# A nanobody against a Coccomyxa methyltransferase

The target was phosphatidyl-N-methylethanolamine N-methyltransferase from Coccomyxa, possibly a single domain of it: MAAVDATTVASLTAPHLMYALIWFLPGLWKRAFSKPVKAFKVAATIGKALQFSAVMGWYVVKSREQGLKLDLLKVTWLQWGLFFGLVFLGQVLNIAVYQTLSTNGVYYGAKLGKKVAWKHGFPFNAVSHPQYLGAVLTIWGLTSLLWDVSPPGLTTLALYWSLLYAITAFWEQFL

The starting binder was a nanobody, numbered sequentially along its chain: EVQLVESGGGLVQAGGSLRLSCVASGIDISLRNFAWYRQPPGNERDWVATIKPLATQYADSVKGRFTVSRDNAKNTLYLQMNSLEPEDTATYYCWDETFAIWGQGTLVTVSS

Computed backbone of the complex, before any changes:
């Protein structure tokens, strides 16, 4: 029996397969949807909700199986500080990407036939893929909060989820 | 290559004690999370204990009898098993949370 299950791994993976489909085969996406950027925005939002729900469901099921209960009194001030710091920084980067690139830039508009104004400045003057870094920081903020109160496997899932973002950043950068 | 190698299993009478070792290679065990699992004959692997840098967690069935520890200098995890019962008979595995890697297991048999 593995500490992590195939359903949770598949749920984390599926949105990144969709990102790959749209990146490498945008014609198929454009054929399926009359408003492809809006469709991608909706699908990406649902995909993010799926990922968080799957990890939450995994946490609840595994905690019940192992007789563990969430005890926030065991969470240290350092863990709270890391949580708030990492989530805050992650959300600043996410919001800054929207303000700099608009919806079309965030959701592959150039691949889907929309004009995207290329812009420089924050956040892109500091990092090359700020939205994905923001997501990874948020993942590790939550992982830090739950570090001592989670069933075994949370770090495995956090690393895999981070790897999915790294792979997505890789193909956007080089492919 | 990351490897985990368990040892210290054997035959022991009920009420007795054993200490299992899990030697890690290819990784540093400091600041990392590890777990012990056990697989009774004909059954699935069950969680036994978790060791984290600042915390330990135990299954209800082993609380007060088993103690997990680590020796960073030897890169080794330990499971001290006291007051053993026949129900503790199983193959015991250590598991690395970071890479999801299992050891080969060590058999513990507790006779009545």
């Amino acid at each position: 029996m593995a500490a992590v299950d195939a359903t949770t791994v598949a749920s984390l993976t599926a949105p990144h397969l969709m990102y790959a489909l749209i990146w490498f085969l945008p014609g198929l996406w454009k054929r399926a949807f009359s408003k492809p950027v809006k469709a991608f925005k909706v699908a990406a939002t649902i995909g993010k909700a799926l990922q968080f729900s799957a990890v939450m469901g995994w946490y609840v099921v595994k905690s019940r199986e192992q007789g563990l209960k969430l005890d926030l009194l065991k969470v240290t001030w350092l863990q709270w500080g890391l949580f708030f710091g990492l989530v805050f920084l992650g959300q600043v980067l996410n919001i800054a990407v929207y303000q700099t690139l608009s919806t079309n830039g965030v959701y592959y508009g150039a691949k889907l036939g929309k004009k995207v104004a290329w812009k420089h400045g924050f956040p892109f003057n500091a990092v090359s893929h700020p939205q994905y870094l923001g997501a990874v920081l948020t993942i590790w903020g939550l992982t830090s909060l739950l570090w001592d109160v989670s069933p075994p496997g949370l770090t495995t899932l956090a690393l895999y989820w981070s790897l999915l973002y790294a792979i997505t950043a890789f193909w956007e950068q080089f492919l | 290559e990351v490897q985990l190698v368990e040892s210290g299993g054997g035959l022991v009478q009920a009420g007795g004690s054993l200490r299992l070792s899990c030697v890690a290679s290819g990784i540093d065990i400091s600041l990392r999370n590890f777990a012990w699992y056990r697989q009774p004959p004909g059954n699935e692997r069950d969680w036994v204990a978790t060791i984290k840098p600042l915390a330990t967690q135990y299954a209800d069935s082993v609380k007060g009898r088993f103690t997990v520890s680590r020796d960073n200098a030897k890169n080794t995890l330990y499971l001290q098993m006291n007051s053993l019962e026949p129900e503790d008979t199983a193959t015991y595995y250590c598991w690395d949370e970071t890479f999801a890697i299992w050891g080969q297991g060590t058999l513990v048999t507790v006779s009545s």

The site centred on target W147, the loop from D148 to G153, and the helix beginning at L154. Binder N33 in CDR1 and K52, A55 and Q57 in CDR2 faced W147, D148, S150 and L68. Framework W47 and CDR3's W95 lay against target P152, while binder E97 met the start of the helix.

All structures and binding changes here were computed, with none measured in the lab.

## The target loop and the start of the helix

Trial 1, Q57L/E97T, was predicted to diminish binding. Binder Q57 had hydrogen-bonded to the backbone of target S150, and E97 to the backbone of target G153 through T156 and the T155 side chain. The variant had no reliable pose. Leucine's side chain cannot hydrogen-bond and threonine is shorter than glutamate, so either edit could have been responsible.

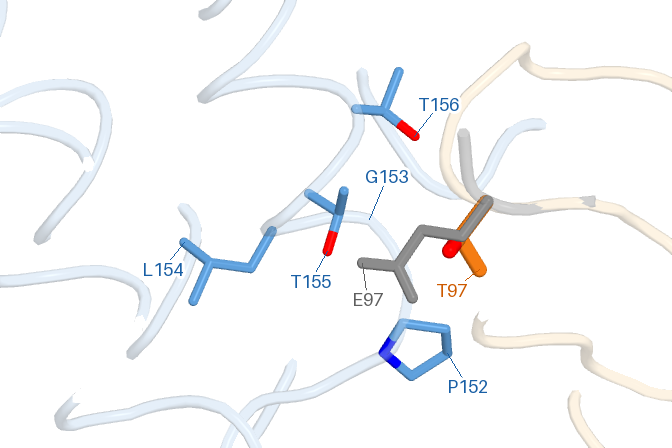
E97T overlaid on the earlier pose, with the old side chain gray, the new one orange and target P152 through T156 blue. Each close-up shows one of several predicted models, with close polar atoms joined by dashes; some don't hold up in repeat predictions, and the text doesn't count them.

Trial 2, L54H/E97Q, was also inferior by the score, and its placement was uncertain. Binder L54 in CDR2 had only grazed target D148. Glutamine at 97 kept glutamate's length but lacked its charge, which may have mattered more, although the pair could not be separated.

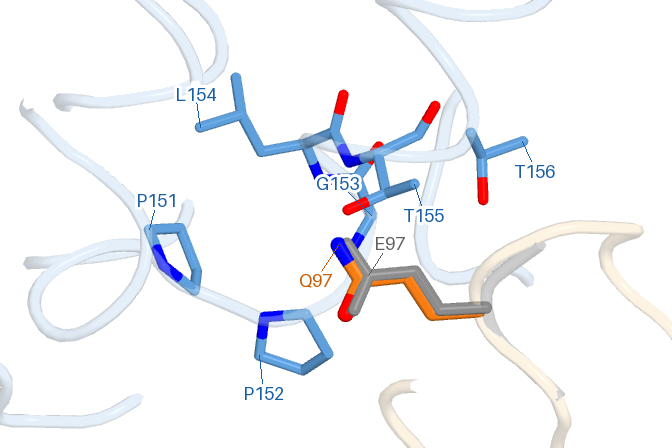
E97Q overlaid on the earlier pose beside target P151 through T156.

Trial 3, R32G/K52W, was predicted to boost binding and became the current lead. Binder position 32 in CDR1 made no lasting contact either way. K52 had hydrogen-bonded to target W147 and S150; tryptophan kept the W147 backbone bond and lay against W147 and D148. That packing may have outweighed losing the bonds from binder 52 and Q57 to target S150 and E97's contact with target P152, though R32G could have contributed.

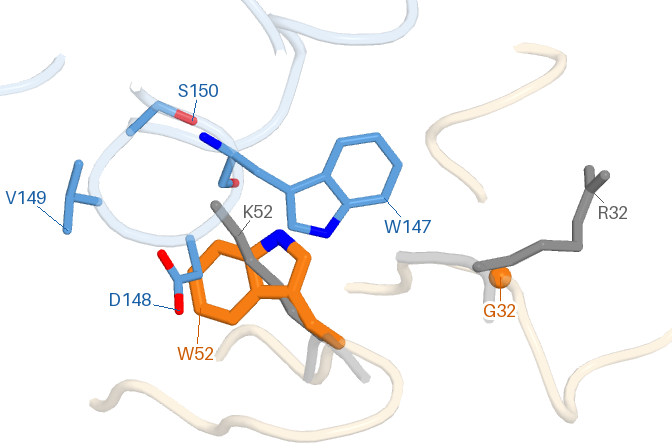
K52W and R32G, with target W147 through S150.

In trial 4, W52K/E97V, computed binding went down sharply, leaving no dependable pose. Lysine had already been compatible with the starting interface, so suspicion fell on valine at 97, whose side chain could replace none of glutamate's hydrogen bonds to the target.

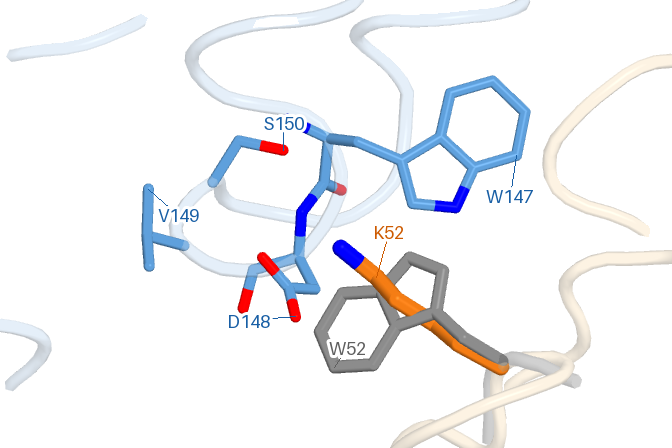
W52K overlaid on the earlier pose beside target W147 through S150.

Trial 5, N33Q/T50V, was expected to be a much weaker binder. Binder N33 had rested on target W147, while T50 in CDR2 had brushed target P152. One edit lengthened a side chain and the other removed a hydroxyl, but without a trustworthy pose the contacts could not explain the loss.

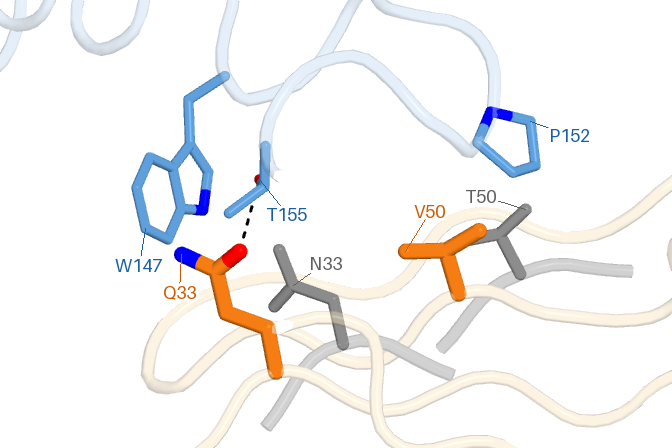
N33Q and T50V, with target W147, P152 and T155.

Trial 6, E97N alone, was predicted to be very harmful. Glutamate's bonds to the backbone of target G153, L154 and T155 gave way to an unsettled pose. The first turn of a helix exposes backbone NH groups and carries a partial positive charge, which suits a carboxylate. Asparagine, shorter and neutral, probably could not fill that role.

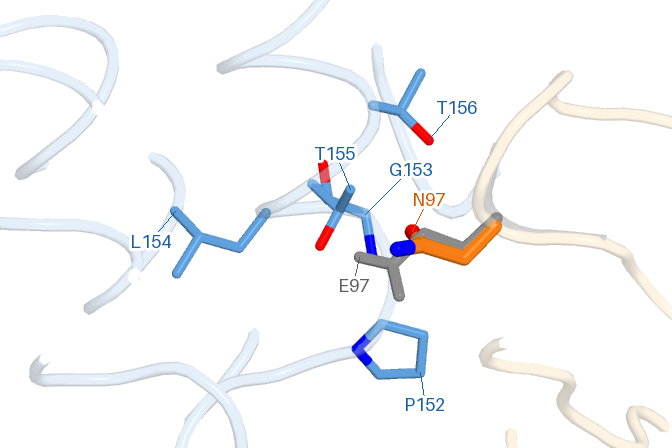
E97N overlaid on the earlier pose beside target P152 through T156.

Trial 7, E97S/A100F, was far inferior by the score and could not be placed reliably. Binder A100 in CDR3 had only skimmed target T156, where phenylalanine might have been too bulky. Replacing the carboxylate at 97 with a small hydroxyl could also have sufficed.

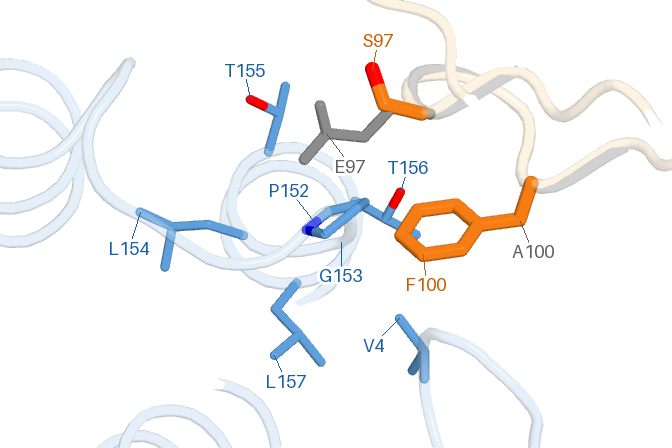
E97S and A100F overlaid on the earlier pose, with target V4 and P152 through L157.

## Around target D148 and along the helix

With trial 8, S30G/W52R, computed binding rose greatly, and this became the current lead. Neither residue at binder position 30 in CDR1 touched the target consistently. Arginine at 52 retained tryptophan's packing on target W147 and D148 and bonded to the backbones of both W147 and S150, while binder E97 regained target P152. Arginine plausibly combined lysine's hydrogen bonding with a flat packing surface, and its charge suited the acidic D148. An indirect contribution from S30G remained possible.

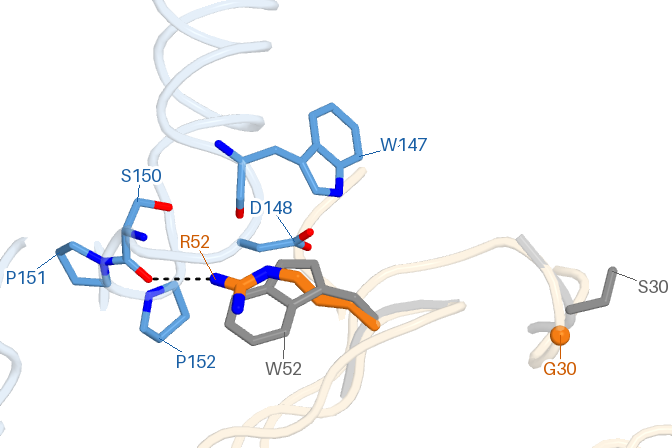
W52R and S30G, with target W147, D148 and S150 through P152.

Trial 9, T98I/A100I, was predicted to diminish binding greatly. Binder position 98 in CDR3 still only grazed target L159. I100 pressed on target T156 more fully than alanine had, but binder E97 lost its bond to the target T155 side chain. The added bulk may have disturbed that neighbouring interaction.

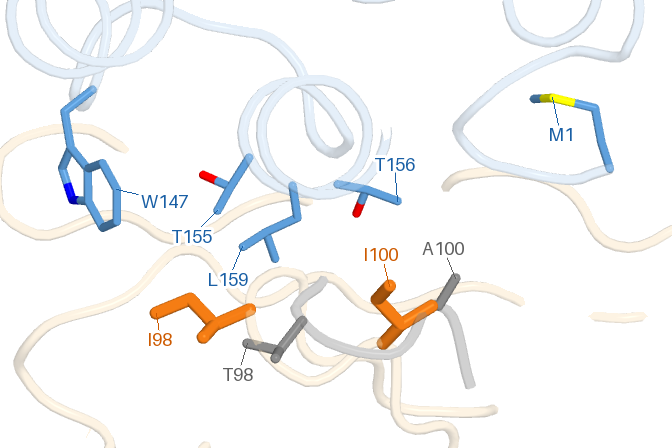
A100I and T98I, with target M1, W147, T155, T156 and L159.

Trial 10, A55S, was predicted to be helpful and was carried forward as the current lead. Binder A55 had simply rested against target D148; serine kept that contact and added a hydrogen bond. This lone edit suggested that a small hydroxyl donor suited the target's carboxylate.

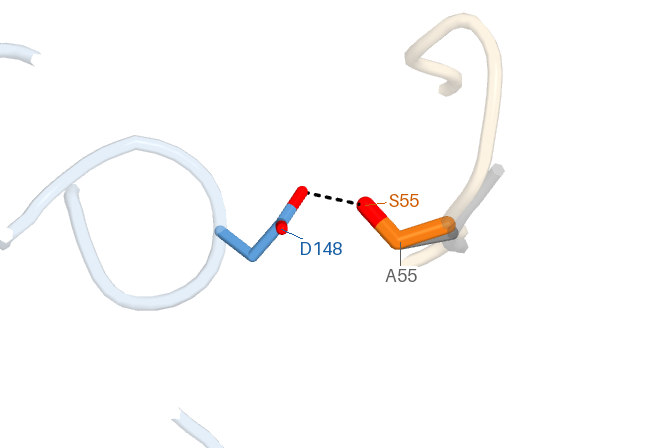
A55S beside target D148.

Trial 11, R52Y/E97Q, was expected to bind far more weakly, and no convincing pose emerged. It removed both the arginine that bonded to target W147 and S150 and the carboxylate at the start of the helix. Since every earlier replacement of E97 had accompanied a loss, tyrosine itself could not be judged.

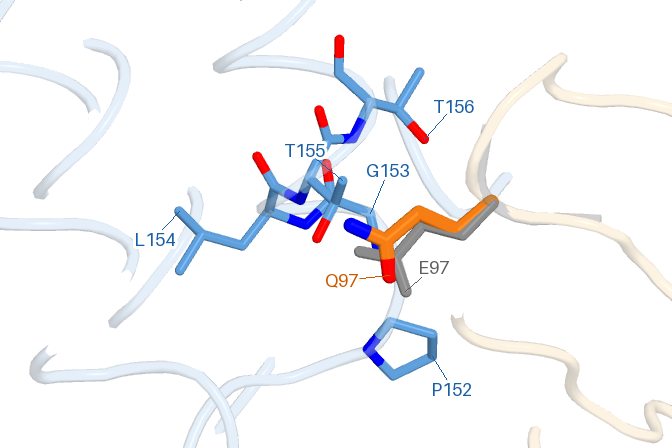
E97Q overlaid on the earlier pose, with target P152 through T156.

## Target P152 and the flanks of the site

For trial 12, A35E/Q57Y, computed binding fell steeply and the pose became unreliable. Binder A35 in CDR1 had sat against target P152, and Q57 against target L68. Glutamate may have forced a charge into a snug nonpolar contact, or tyrosine may have crowded L68.

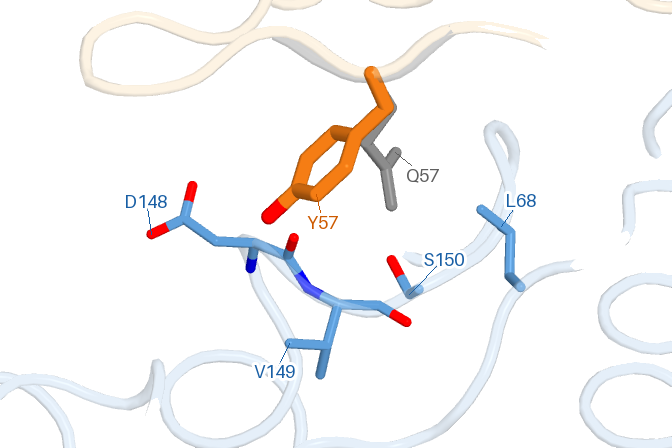
Q57Y overlaid on the earlier pose, with target L68 and D148 through S150.

Trial 13, F34Y/T98I, was predicted to be harmless but no improvement, so it was not kept. Binder position 34 in CDR1 had no stable target contact before or after, while I98 settled more fully against target L159 without evident benefit. This tolerance pointed to A100I as the likelier problem in trial 9.

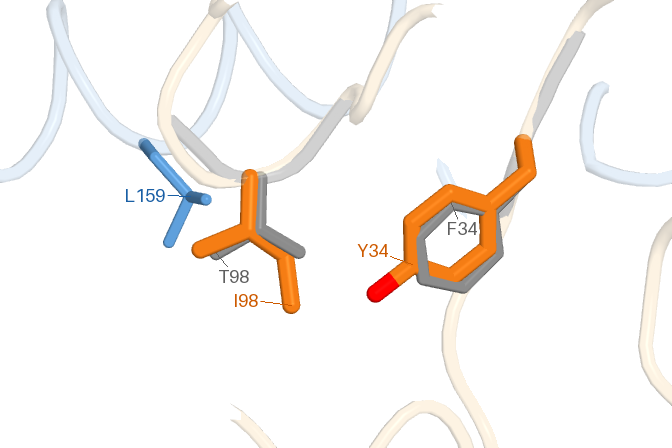
T98I and F34Y, with target L159.

Trial 14, T50V/S55G, was predicted to be strongly harmful. Binder V50 gained packing on target P152, and binder L54 on target D148, but glycine at 55 gave up serine's bond and contact with D148. Binder W47 also lost target L68 and P152, and E97 lost its bond to the target T155 side chain. The new packing apparently did not compensate, though neither edit could be blamed alone.

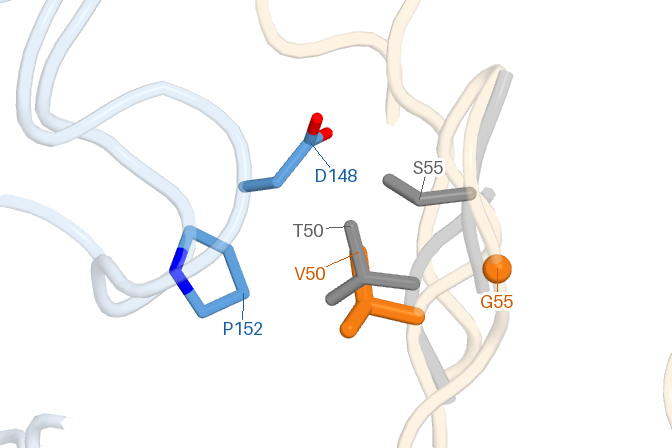
T50V and S55G, with target D148 and P152.

Trial 15, S55D/T98L, was much inferior by the score. Aspartate replaced the hydrogen bond to target D148 with a nearby negative charge, while binder L98 leaned on target L159. Because the similar isoleucine had been tolerated at 98, charge repulsion was the likelier cause.

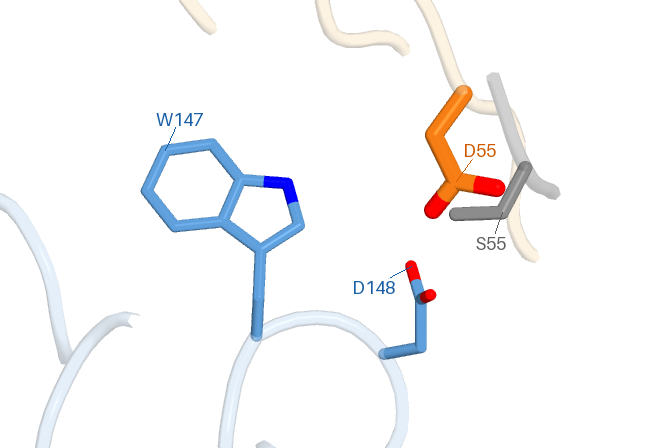
S55D beside target W147 and D148.

Trial 16, F34Y/L54G, left computed binding about unchanged, and the current lead stayed. Neither binder position held a consistent target contact before or after, which fitted the lack of effect.

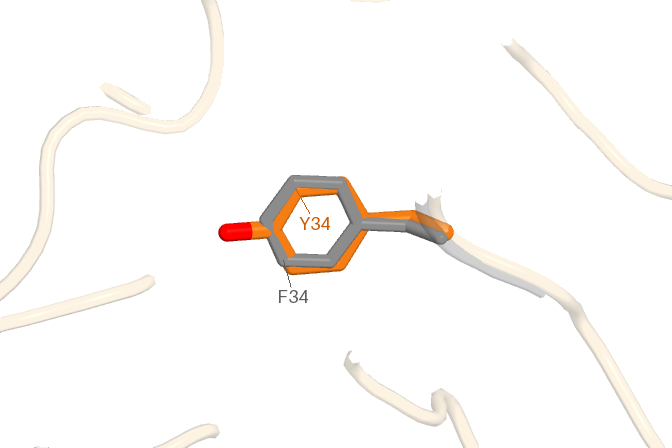
F34Y, with no target residue near enough to be drawn.

## The whole interface

The best design came from trial 10 and differed from the start by S30G/R32G/K52R/A55S. It was expected to be a far stronger binder, although its modelled interface was only moderately confident.

Its sequence was: EVQLVESGGGLVQAGGSLRLSCVASGIDIGLGNFAWYRQPPGNERDWVATIRPLSTQYADSVKGRFTVSRDNAKNTLYLQMNSLEPEDTATYYCWDETFAIWGQGTLVTVSS

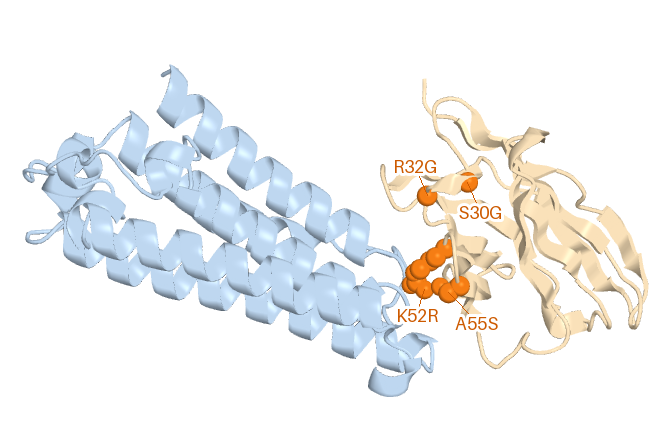
The final complex, with the target pale blue, the binder pale orange and side chains that differ from the start as orange spheres.

The predictions favored glutamate at binder position 97, bonding to the start of the target helix; every variant replacing it lost a reliable pose. They favored arginine at 52, reaching the target W147 and S150 backbones while packing beside D148, and serine at 55 as a small donor to that aspartate. Around these polar contacts, binder A35, W47 and W95 provided nonpolar surfaces for target P152, N33 rested on target W147, Q57 met target L68, and framework R45 bonded backbone to backbone with target M1.

The predictions argued most clearly against replacing E97. With less certainty, since the edits came in pairs, they disfavored an acid or glycine at binder 55, bulk at 100, valine at 50, and larger residues at 33, 35 or 57. Binder positions 34, 54 and 98 tolerated some changes, but extra hydrophobic contact with the target helix brought no predicted gain.